Nanobody edits against a bacterial DUF4224 domain-containing protein

The nanobody covered a set of strands and their neighbouring loops on its target, a bacterial DUF4224 domain-containing protein. This surface mixed leucines, isoleucines and a phenylalanine with several arginines and other polar residues. Every structure here was computed, and every effect on binding was judged from how a prediction rated the interface, not measured.

Target sequence: MIATQVPDRRKPDAEQVSNSIHWHAMTAEQQLAFYRLQGYGYRLLFVRNLLSGPLAIIAQHAQLATISSAGELDLQPDIRLRA

Starting nanobody: QVQLVESGGGLVQAGGSLRLSCAASGSFLSSLISGWYRQAPGKERELVAAILSNGKTEYADSVKGRFTISRDNAKNTVYLQMNSLKPEDTAVYYCNFLLVFRRGGDLDVEDYWGKGTPVTVSS

In silico complex, binder last:
Amino acid sequence: MIATQVPDRRKPDAEQVSNSIHWHAMTAEQQLAFYRLQGYGYRLLFVRNLLSGPLAIIAQHAQLATISSAGELDLQPDIRLRA
Amino acid sequence: QVQLVESGGGLVQAGGSLRLSCAASGSFLSSLISGWYRQAPGKERELVAAILSNGKTEYADSVKGRFTISRDNAKNTVYLQMNSLKPEDTAVYYCNFLLVFRRGGDLDVEDYWGKGTPVTVSS
Repeated sequence: MIATQVPDRRKPDAEQVSNSIHWHAMTAEQQLAFYRLQGYGYRLLFVRNLLSGPLAIIAQHAQLATISSAGELDLQPDIRLRA
Repeated sequence: QVQLVESGGGLVQAGGSLRLSCAASGSFLSSLISGWYRQAPGKERELVAAILSNGKTEYADSVKGRFTISRDNAKNTVYLQMNSLKPEDTAVYYCNFLLVFRRGGDLDVEDYWGKGTPVTVSS
């Protein structure tokens, strides 16, 4: 048996550390919802701890969305973009 | 660059009122979340009130009925009207914005904090 490579836990850059922190701040319902969306190219941008629970902010290119603490996806947050 | 301009703090007697303002300016597209946090000496920073882009608001139980968050989207300004102030409200108050940016074909968000505005409520 070839010896298994011992994983060298890479030191993530600041963006990867921030993403890991945000992932762990989510509820299980949010993690499941986001996991399904990763296959469509959504990125986890931020998790804001609100009094109602964590709110996950995600994006795919020019599309912002949020996932509530209960895992409810909002693909059209009411955001007025002004360039 | 983003700049935050805070105003409205100070010293007030219990039962009094203050109105805090925080205006964001710079090269951002919009505000996704804005709000007010506070930190009393020896305590952790806590969320006081938040207003989301969809207009939903949240308030800490300790301030419900006394404080009102509002915003003026045209001025990118968030306000905190603080009524019936108590000595327990004494803290440094920080405004906070989660701002939306465009980078190439992608959107991103960045978190910005004010420098803090002291509020002292005397008995």

Residues were numbered sequentially along each chain, not by an antibody scheme. The nanobody's CDR1 loop lay mainly against target I79, L81 and R82, while CDR2 met the target's L50 to S52 loop, and CDR3 crossed the strands toward target H61. Each variant was made from the best design so far, the incumbent, and compared with it. Edits were discarded unless the variant became the incumbent.

The first variant was I33V + R102->A, with I33->V in CDR1. Binder I33 had rested against target R48, and R102 had only grazed target A62 and L81. The modelled interface deteriorated. V33 still met R48, while A102 had no steady partner. Valine may have covered the arginine less well, though either edit could have been responsible.

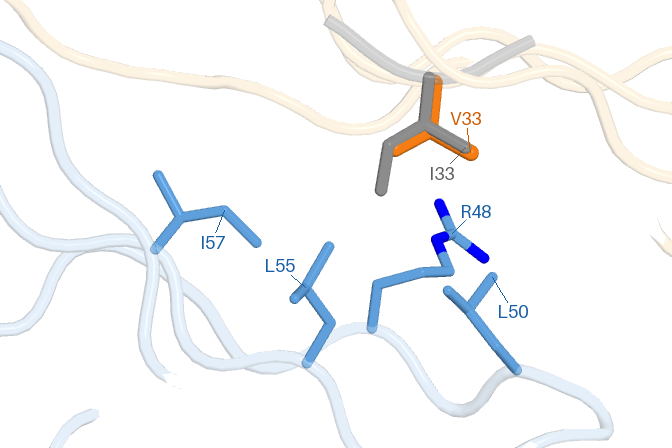
I33->V beside target R48, L50, L55 and I57, with the old side chain gray, the new one orange and target residues blue. Only one of the repeated predictions is pictured each time, with dashes for its possible hydrogen bonds; the discussion ignores those that don't recur across predictions.

L29->W enlarged a CDR1 residue that lay against target L81 and shared a backbone hydrogen bond with target R82. The edit was predicted to be tolerated, without displacing the incumbent. W29 gave up both contacts and settled against target I79, apparently an even trade.

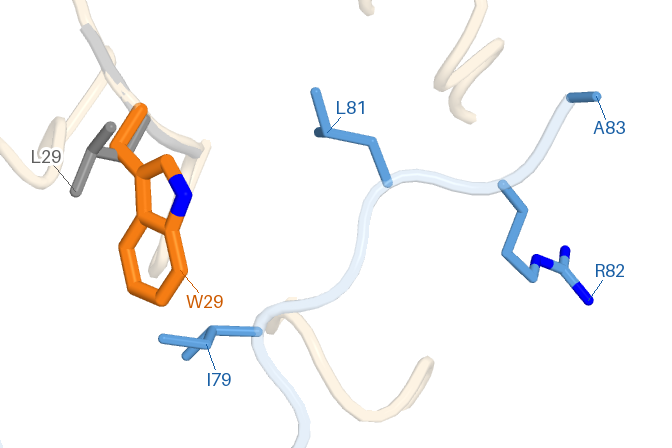
L29->W with target I79, L81, R82 and A83.

S30->W + E58->H changed two loops. In CDR1, S30 had touched target L81. In CDR2, E58 had lain along target L50, L51 and S52, hydrogen bonding to the backbone of the last two and to the serine side chain. The variant scored far below the incumbent and could not be placed confidently on the target. Histidine probably could not reproduce the carboxylate's bonds, and tryptophan may have been too bulky.

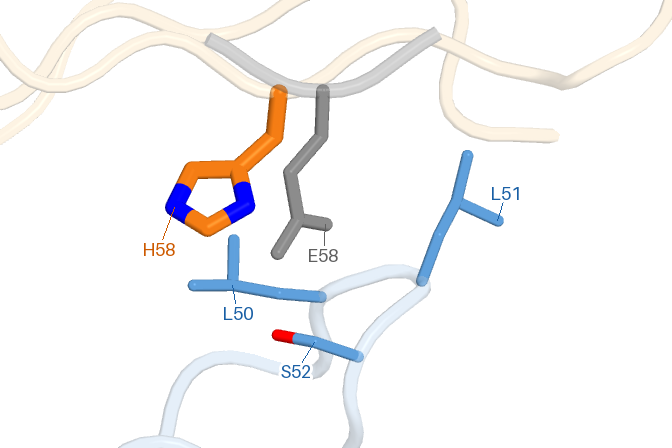
E58->H at target L50, L51 and S52.

E58->A + G105->S shortened the same glutamate and altered a CDR3 glycine that brushed target H61 and A62. The pair was predicted to destabilize the complex severely, and no reliable binding arrangement emerged. An alanine side chain cannot accept hydrogen bonds, so losing the hold on the target loop was a likely cause.

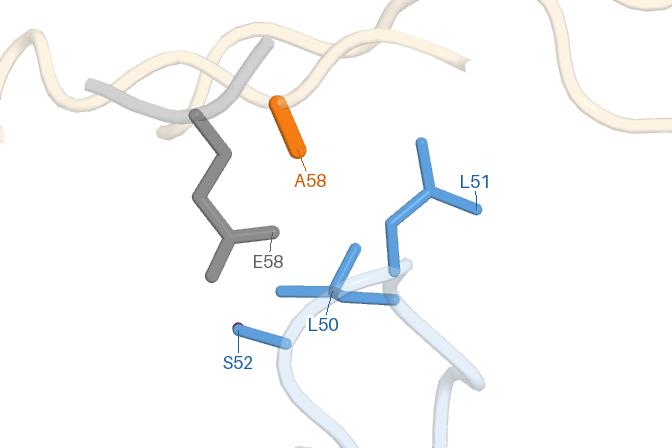
E58->A facing target L50, L51 and S52.

E58->D + N96->Q kept an acid at that loop and lengthened a CDR3 residue hydrogen bonded to target R48. This was predicted to diminish binding. D58 retained the bonds to the target backbone but lost the S52 side-chain bond and the L50 contact, while Q96 hardly reached R48. Contacts also shifted elsewhere, suggesting that the binder had moved to accommodate the new side-chain lengths.

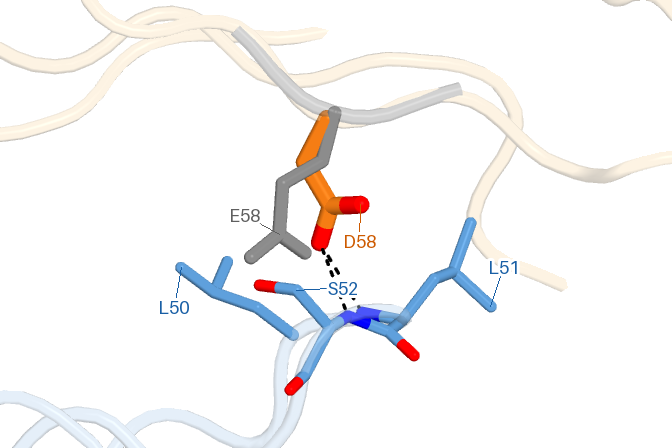
E58->D with target L50, L51 and S52, the old binder laid onto the new pose.

S53->Y replaced a CDR2 serine that touched target I79 and bonded to the backbone of target D78. The modelled interface improved, and this variant became the incumbent. Y53 hydrogen bonded to target T66 and D74 and packed against T66, P77 and I79. Its ring and far-reaching hydroxyl seemed to suit this partly polar patch, outweighing some packing lost elsewhere at target L50 and I57.

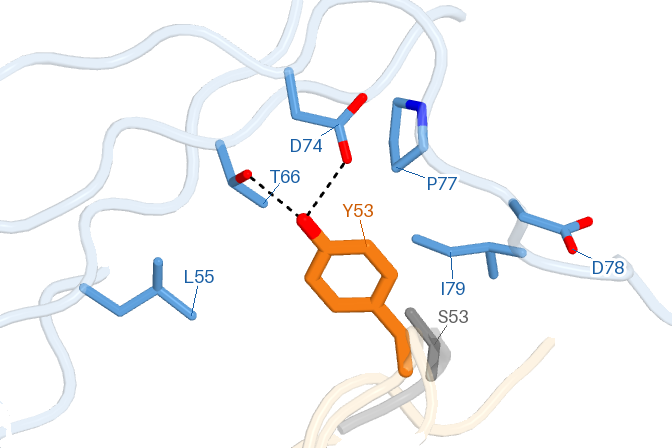
S53->Y among target L55, T66, D74, P77, D78 and I79.

Y53->K + E58->H exchanged that tyrosine, with its bonds to target T66 and D74, and the glutamate holding target L51 and S52. The combination was predicted to be highly damaging, and the binder's position became uncertain. Removing two sets of CDR2 hydrogen bonds at once probably explained this, although lysine's own share was unknown.

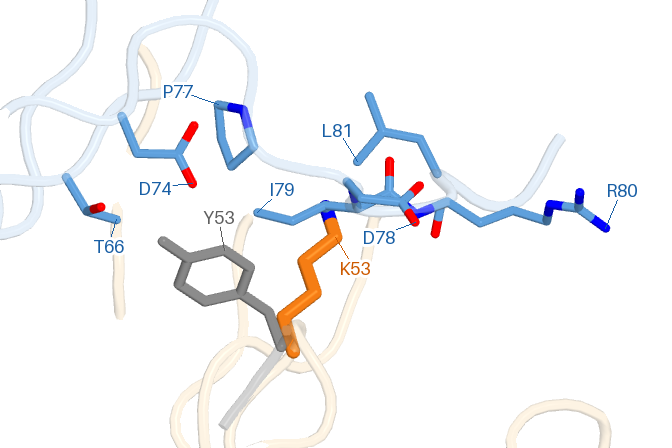
Y53->K laid onto the earlier pose, near target T66, D74 and P77 to L81.

L98->V + D111->Y edited two CDR3 residues that leaned on target F46, with D111 also forming a salt bridge to target R48. The modelled interface deteriorated sharply, leaving no trustworthy pose. Loss of the charge pair was a plausible cause, perhaps compounded by valine's shorter reach.

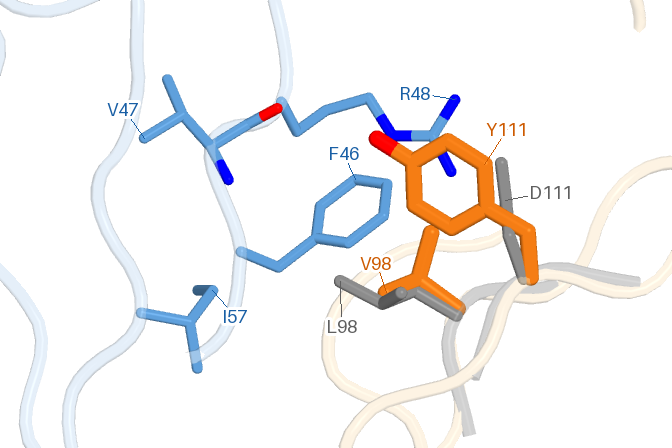
L98->V + D111->Y laid onto the earlier pose, with target F46, V47, R48 and I57.

Next came S30->D + L52->F. Binder S30 had touched target L81 and bonded to the backbone of target R80, and binder L52 had met target L50. The variant scored far below the incumbent. D30 formed a salt bridge with target R82 and F52 added target L55, but binder F28 and L29 lost contacts with R82, and Y53 lost its bond to target T66. The new interactions may have come at the expense of better ones.

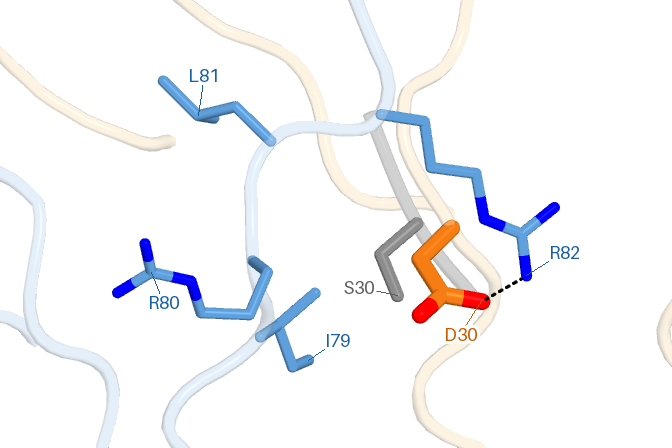
S30->D beside target I79, R80, L81 and R82.

L32->F + D111->W put aromatic rings in place of a CDR1 leucine touching target I57, L64 and I79 and the aspartate paired with target R48. Predicted binding was greatly diminished, and no pose could be assigned with confidence. Tryptophan could not supply the salt bridge, and phenylalanine may have added crowding.

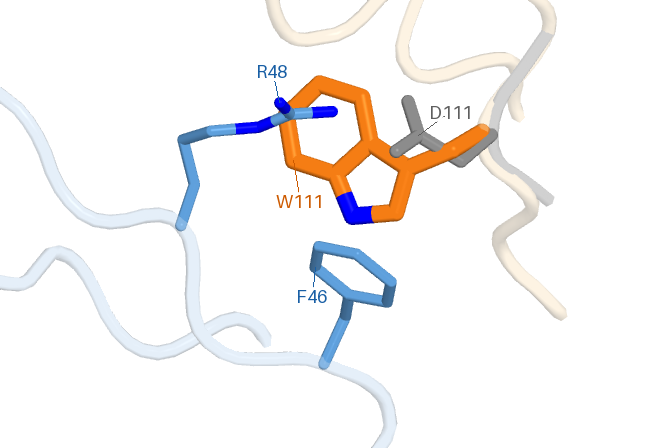
D111->W laid onto the earlier pose, with target F46 and R48.

In F28->D + L29->Y, both old residues had contacted target R82, and L29 had also met target L81. The variant scored about level with the incumbent, which stayed. D28 only skimmed R82 and Y29 found no lasting contact. Gains elsewhere, including a backbone hydrogen bond between binder G105 and target A62, may have compensated.

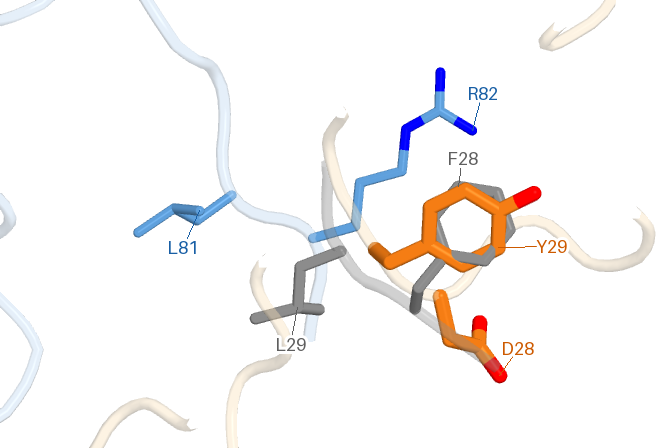
F28->D + L29->Y near target L81 and R82.

I33->Q + L107->I altered the isoleucine on target R48 and a CDR3 leucine that lay against target A62 and L64, its backbone bonded to target R43 and H61. The edits were predicted to destabilize the complex. I107 kept all those contacts and Q33 added a hydrogen bond to R48, so the contacts did not explain the result.

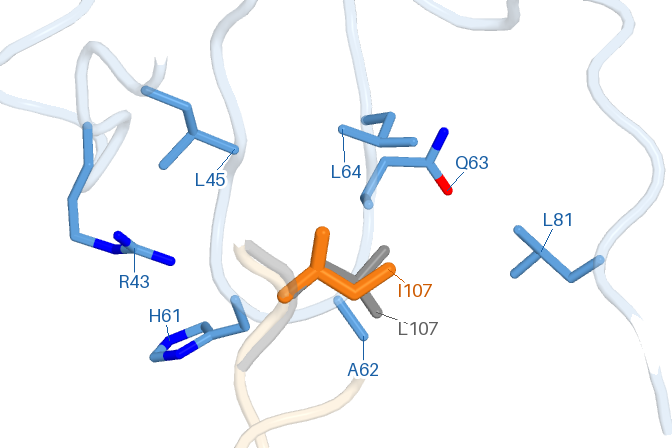
L107->I among target R43, L45, H61 to L64 and L81.

G26->Y + L98->N replaced a CDR1 glycine at the fringe of target R82 and the leucine on target F46. This variant scored below the incumbent. Y26 made no steady contact. N98 stayed on F46 and bonded to target R48, but binder D111 lost its salt bridge to that arginine, and Y53 its bond to target D74. The asparagine may have competed with D111 for R48.

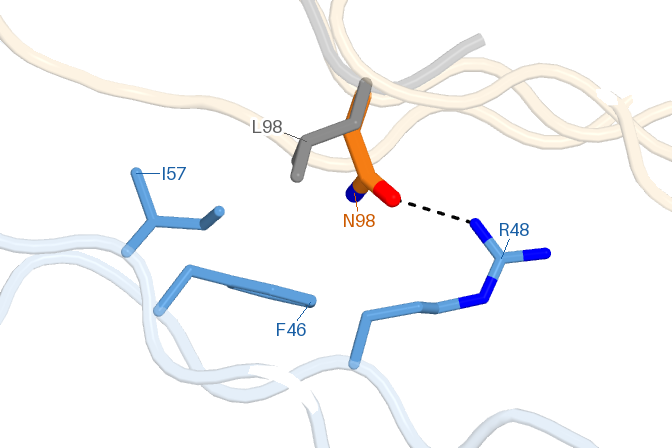
L98->N with target F46, R48 and I57.

S30->A + G105->I removed the hydroxyl bonded to the backbone of target R80 and added a branched side chain where glycine had scarcely reached target H61 and A62. The pair was predicted to boost binding, and both edits entered the incumbent. A30 still touched target L81, while I105 now packed against H61. Added nonpolar contact was a plausible reason, though neither edit was tested alone.

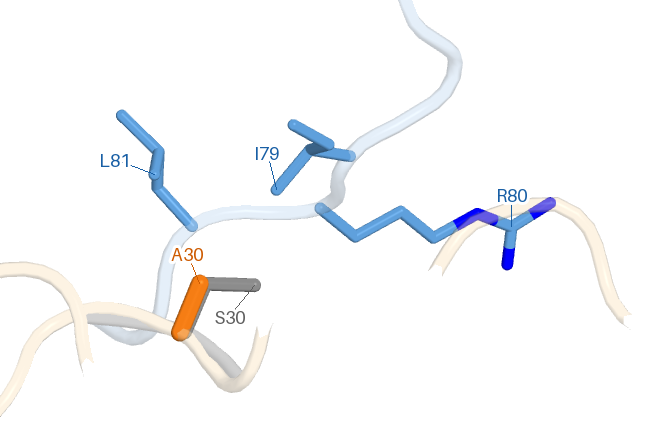
S30->A beside target I79, R80 and L81.

Y59->F + D111->G changed a CDR2 tyrosine that grazed target L51 and the aspartate on target F46 and R48. The modelled interface deteriorated greatly. F59 remained as marginal as the tyrosine, whereas G111 lost both partners. Because glycine adds no bulk, this pointed to the missing aspartate contacts, rather than crowding alone, as the trouble at this position.

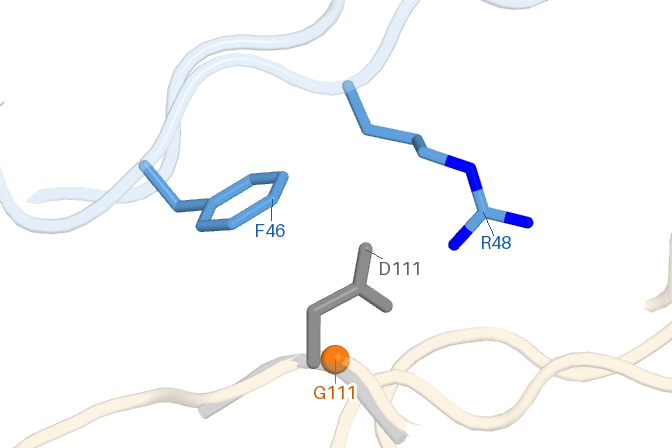
D111->G opposite target F46 and R48.

F28->W + I33->L were conservative swaps of residues resting on target R82 and R48, respectively. Together they were predicted to be damaging. Both kept their packing partners, but W28 lacked the backbone hydrogen bond that F28 had made to R82, and binder D106 no longer packed against target H61. Small changes in shape may have disturbed the fit.

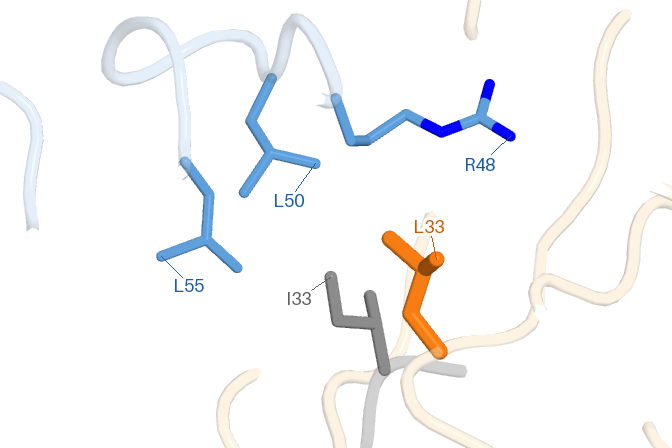
I33->L with target R48, L50 and L55.

L32->M + L107->M replaced two leucines, the first against target I57 and I79, the second against target A62 and L64. The pair was predicted to be advantageous and became part of the incumbent. Both methionines kept the same partners, and framework residue N76 gained contact with target R82. Flexible, unbranched side chains may have fitted more closely, but the contacts alone did not establish why.

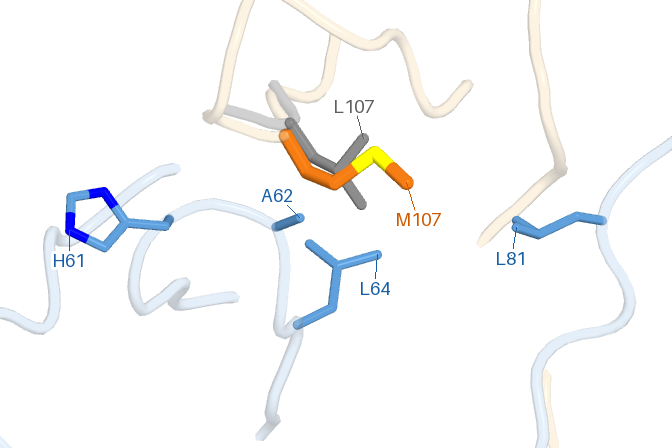
L107->M beside target H61, A62, L64 and L81.

D111->Y was then made alone, replacing the acid that touched target F46 and paired with target R48. It scored far below the incumbent, with no dependable placement of the binder. This isolated the position: the one edit sufficed for a large predicted loss, most likely through removal of the salt bridge.

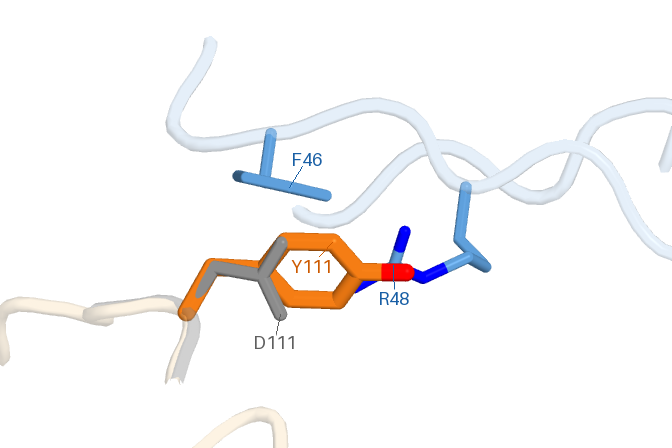
D111->Y laid onto the earlier pose, with target F46 and R48.

I33->H + I105->G changed the residue on target R48 and restored glycine where isoleucine had lain against target H61. The variant was predicted to diminish binding. H33 still met R48, and G105 kept a backbone bond to target A62 but lost the H61 packing. That fitted a useful role for I105, although the histidine could also have been responsible.

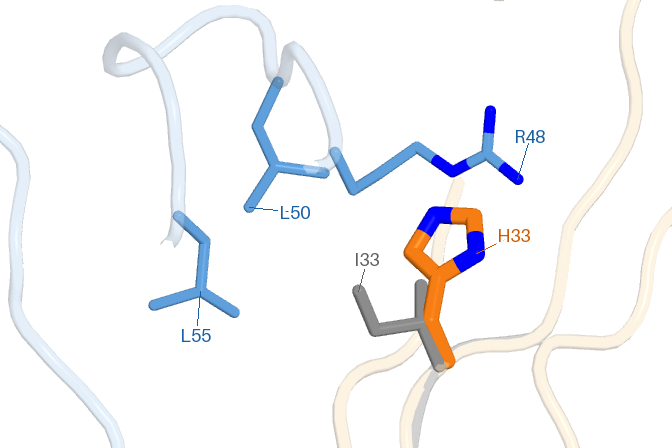
I33->H near target R48, L50 and L55.

The best design overall carried S30->A + L32->M + S53->Y + G105->I + L107->M. It scored far above the starting nanobody, and its interface was predicted with confidence.

Final nanobody: QVQLVESGGGLVQAGGSLRLSCAASGSFLASMISGWYRQAPGKERELVAAILYNGKTEYADSVKGRFTISRDNAKNTVYLQMNSLKPEDTAVYYCNFLLVFRRGIDMDVEDYWGKGTPVTVSS

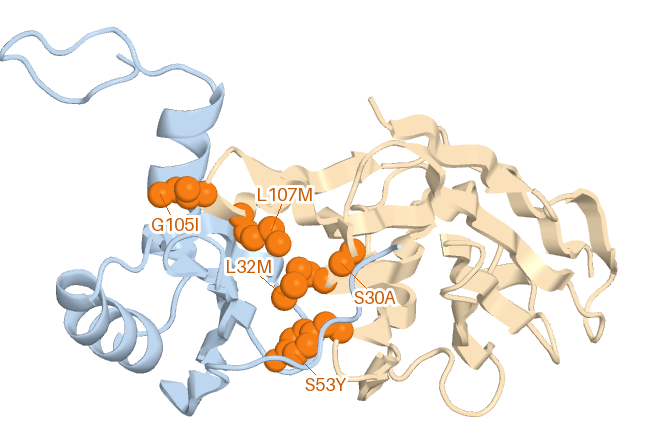
The final complex, with the target pale blue, the binder pale orange and side chains that differ from the start as orange spheres.

The predictions favored a binder with two acidic anchors: D111 paired with target R48, and E58 hydrogen bonded to the target's L51 and S52 loop. Every variant that removed either charge scored far lower, although E58 was never edited alone. They also favored tyrosine at binder position 53, where one side chain could both pack and hydrogen bond around target T66, D74, P77 and I79.

Around these, the preferred binder side chains were nonpolar, on evidence from paired edits: small alanine at 30, methionine at 32 and 107, isoleucine at 33 and 105, and leucine at 98. Position 29 accepted aromatic replacements without gain. The predictions argued against bulk or charge at 30, against shortening E58, and against adding polar contacts to target R48 or R82 at the cost of existing ones.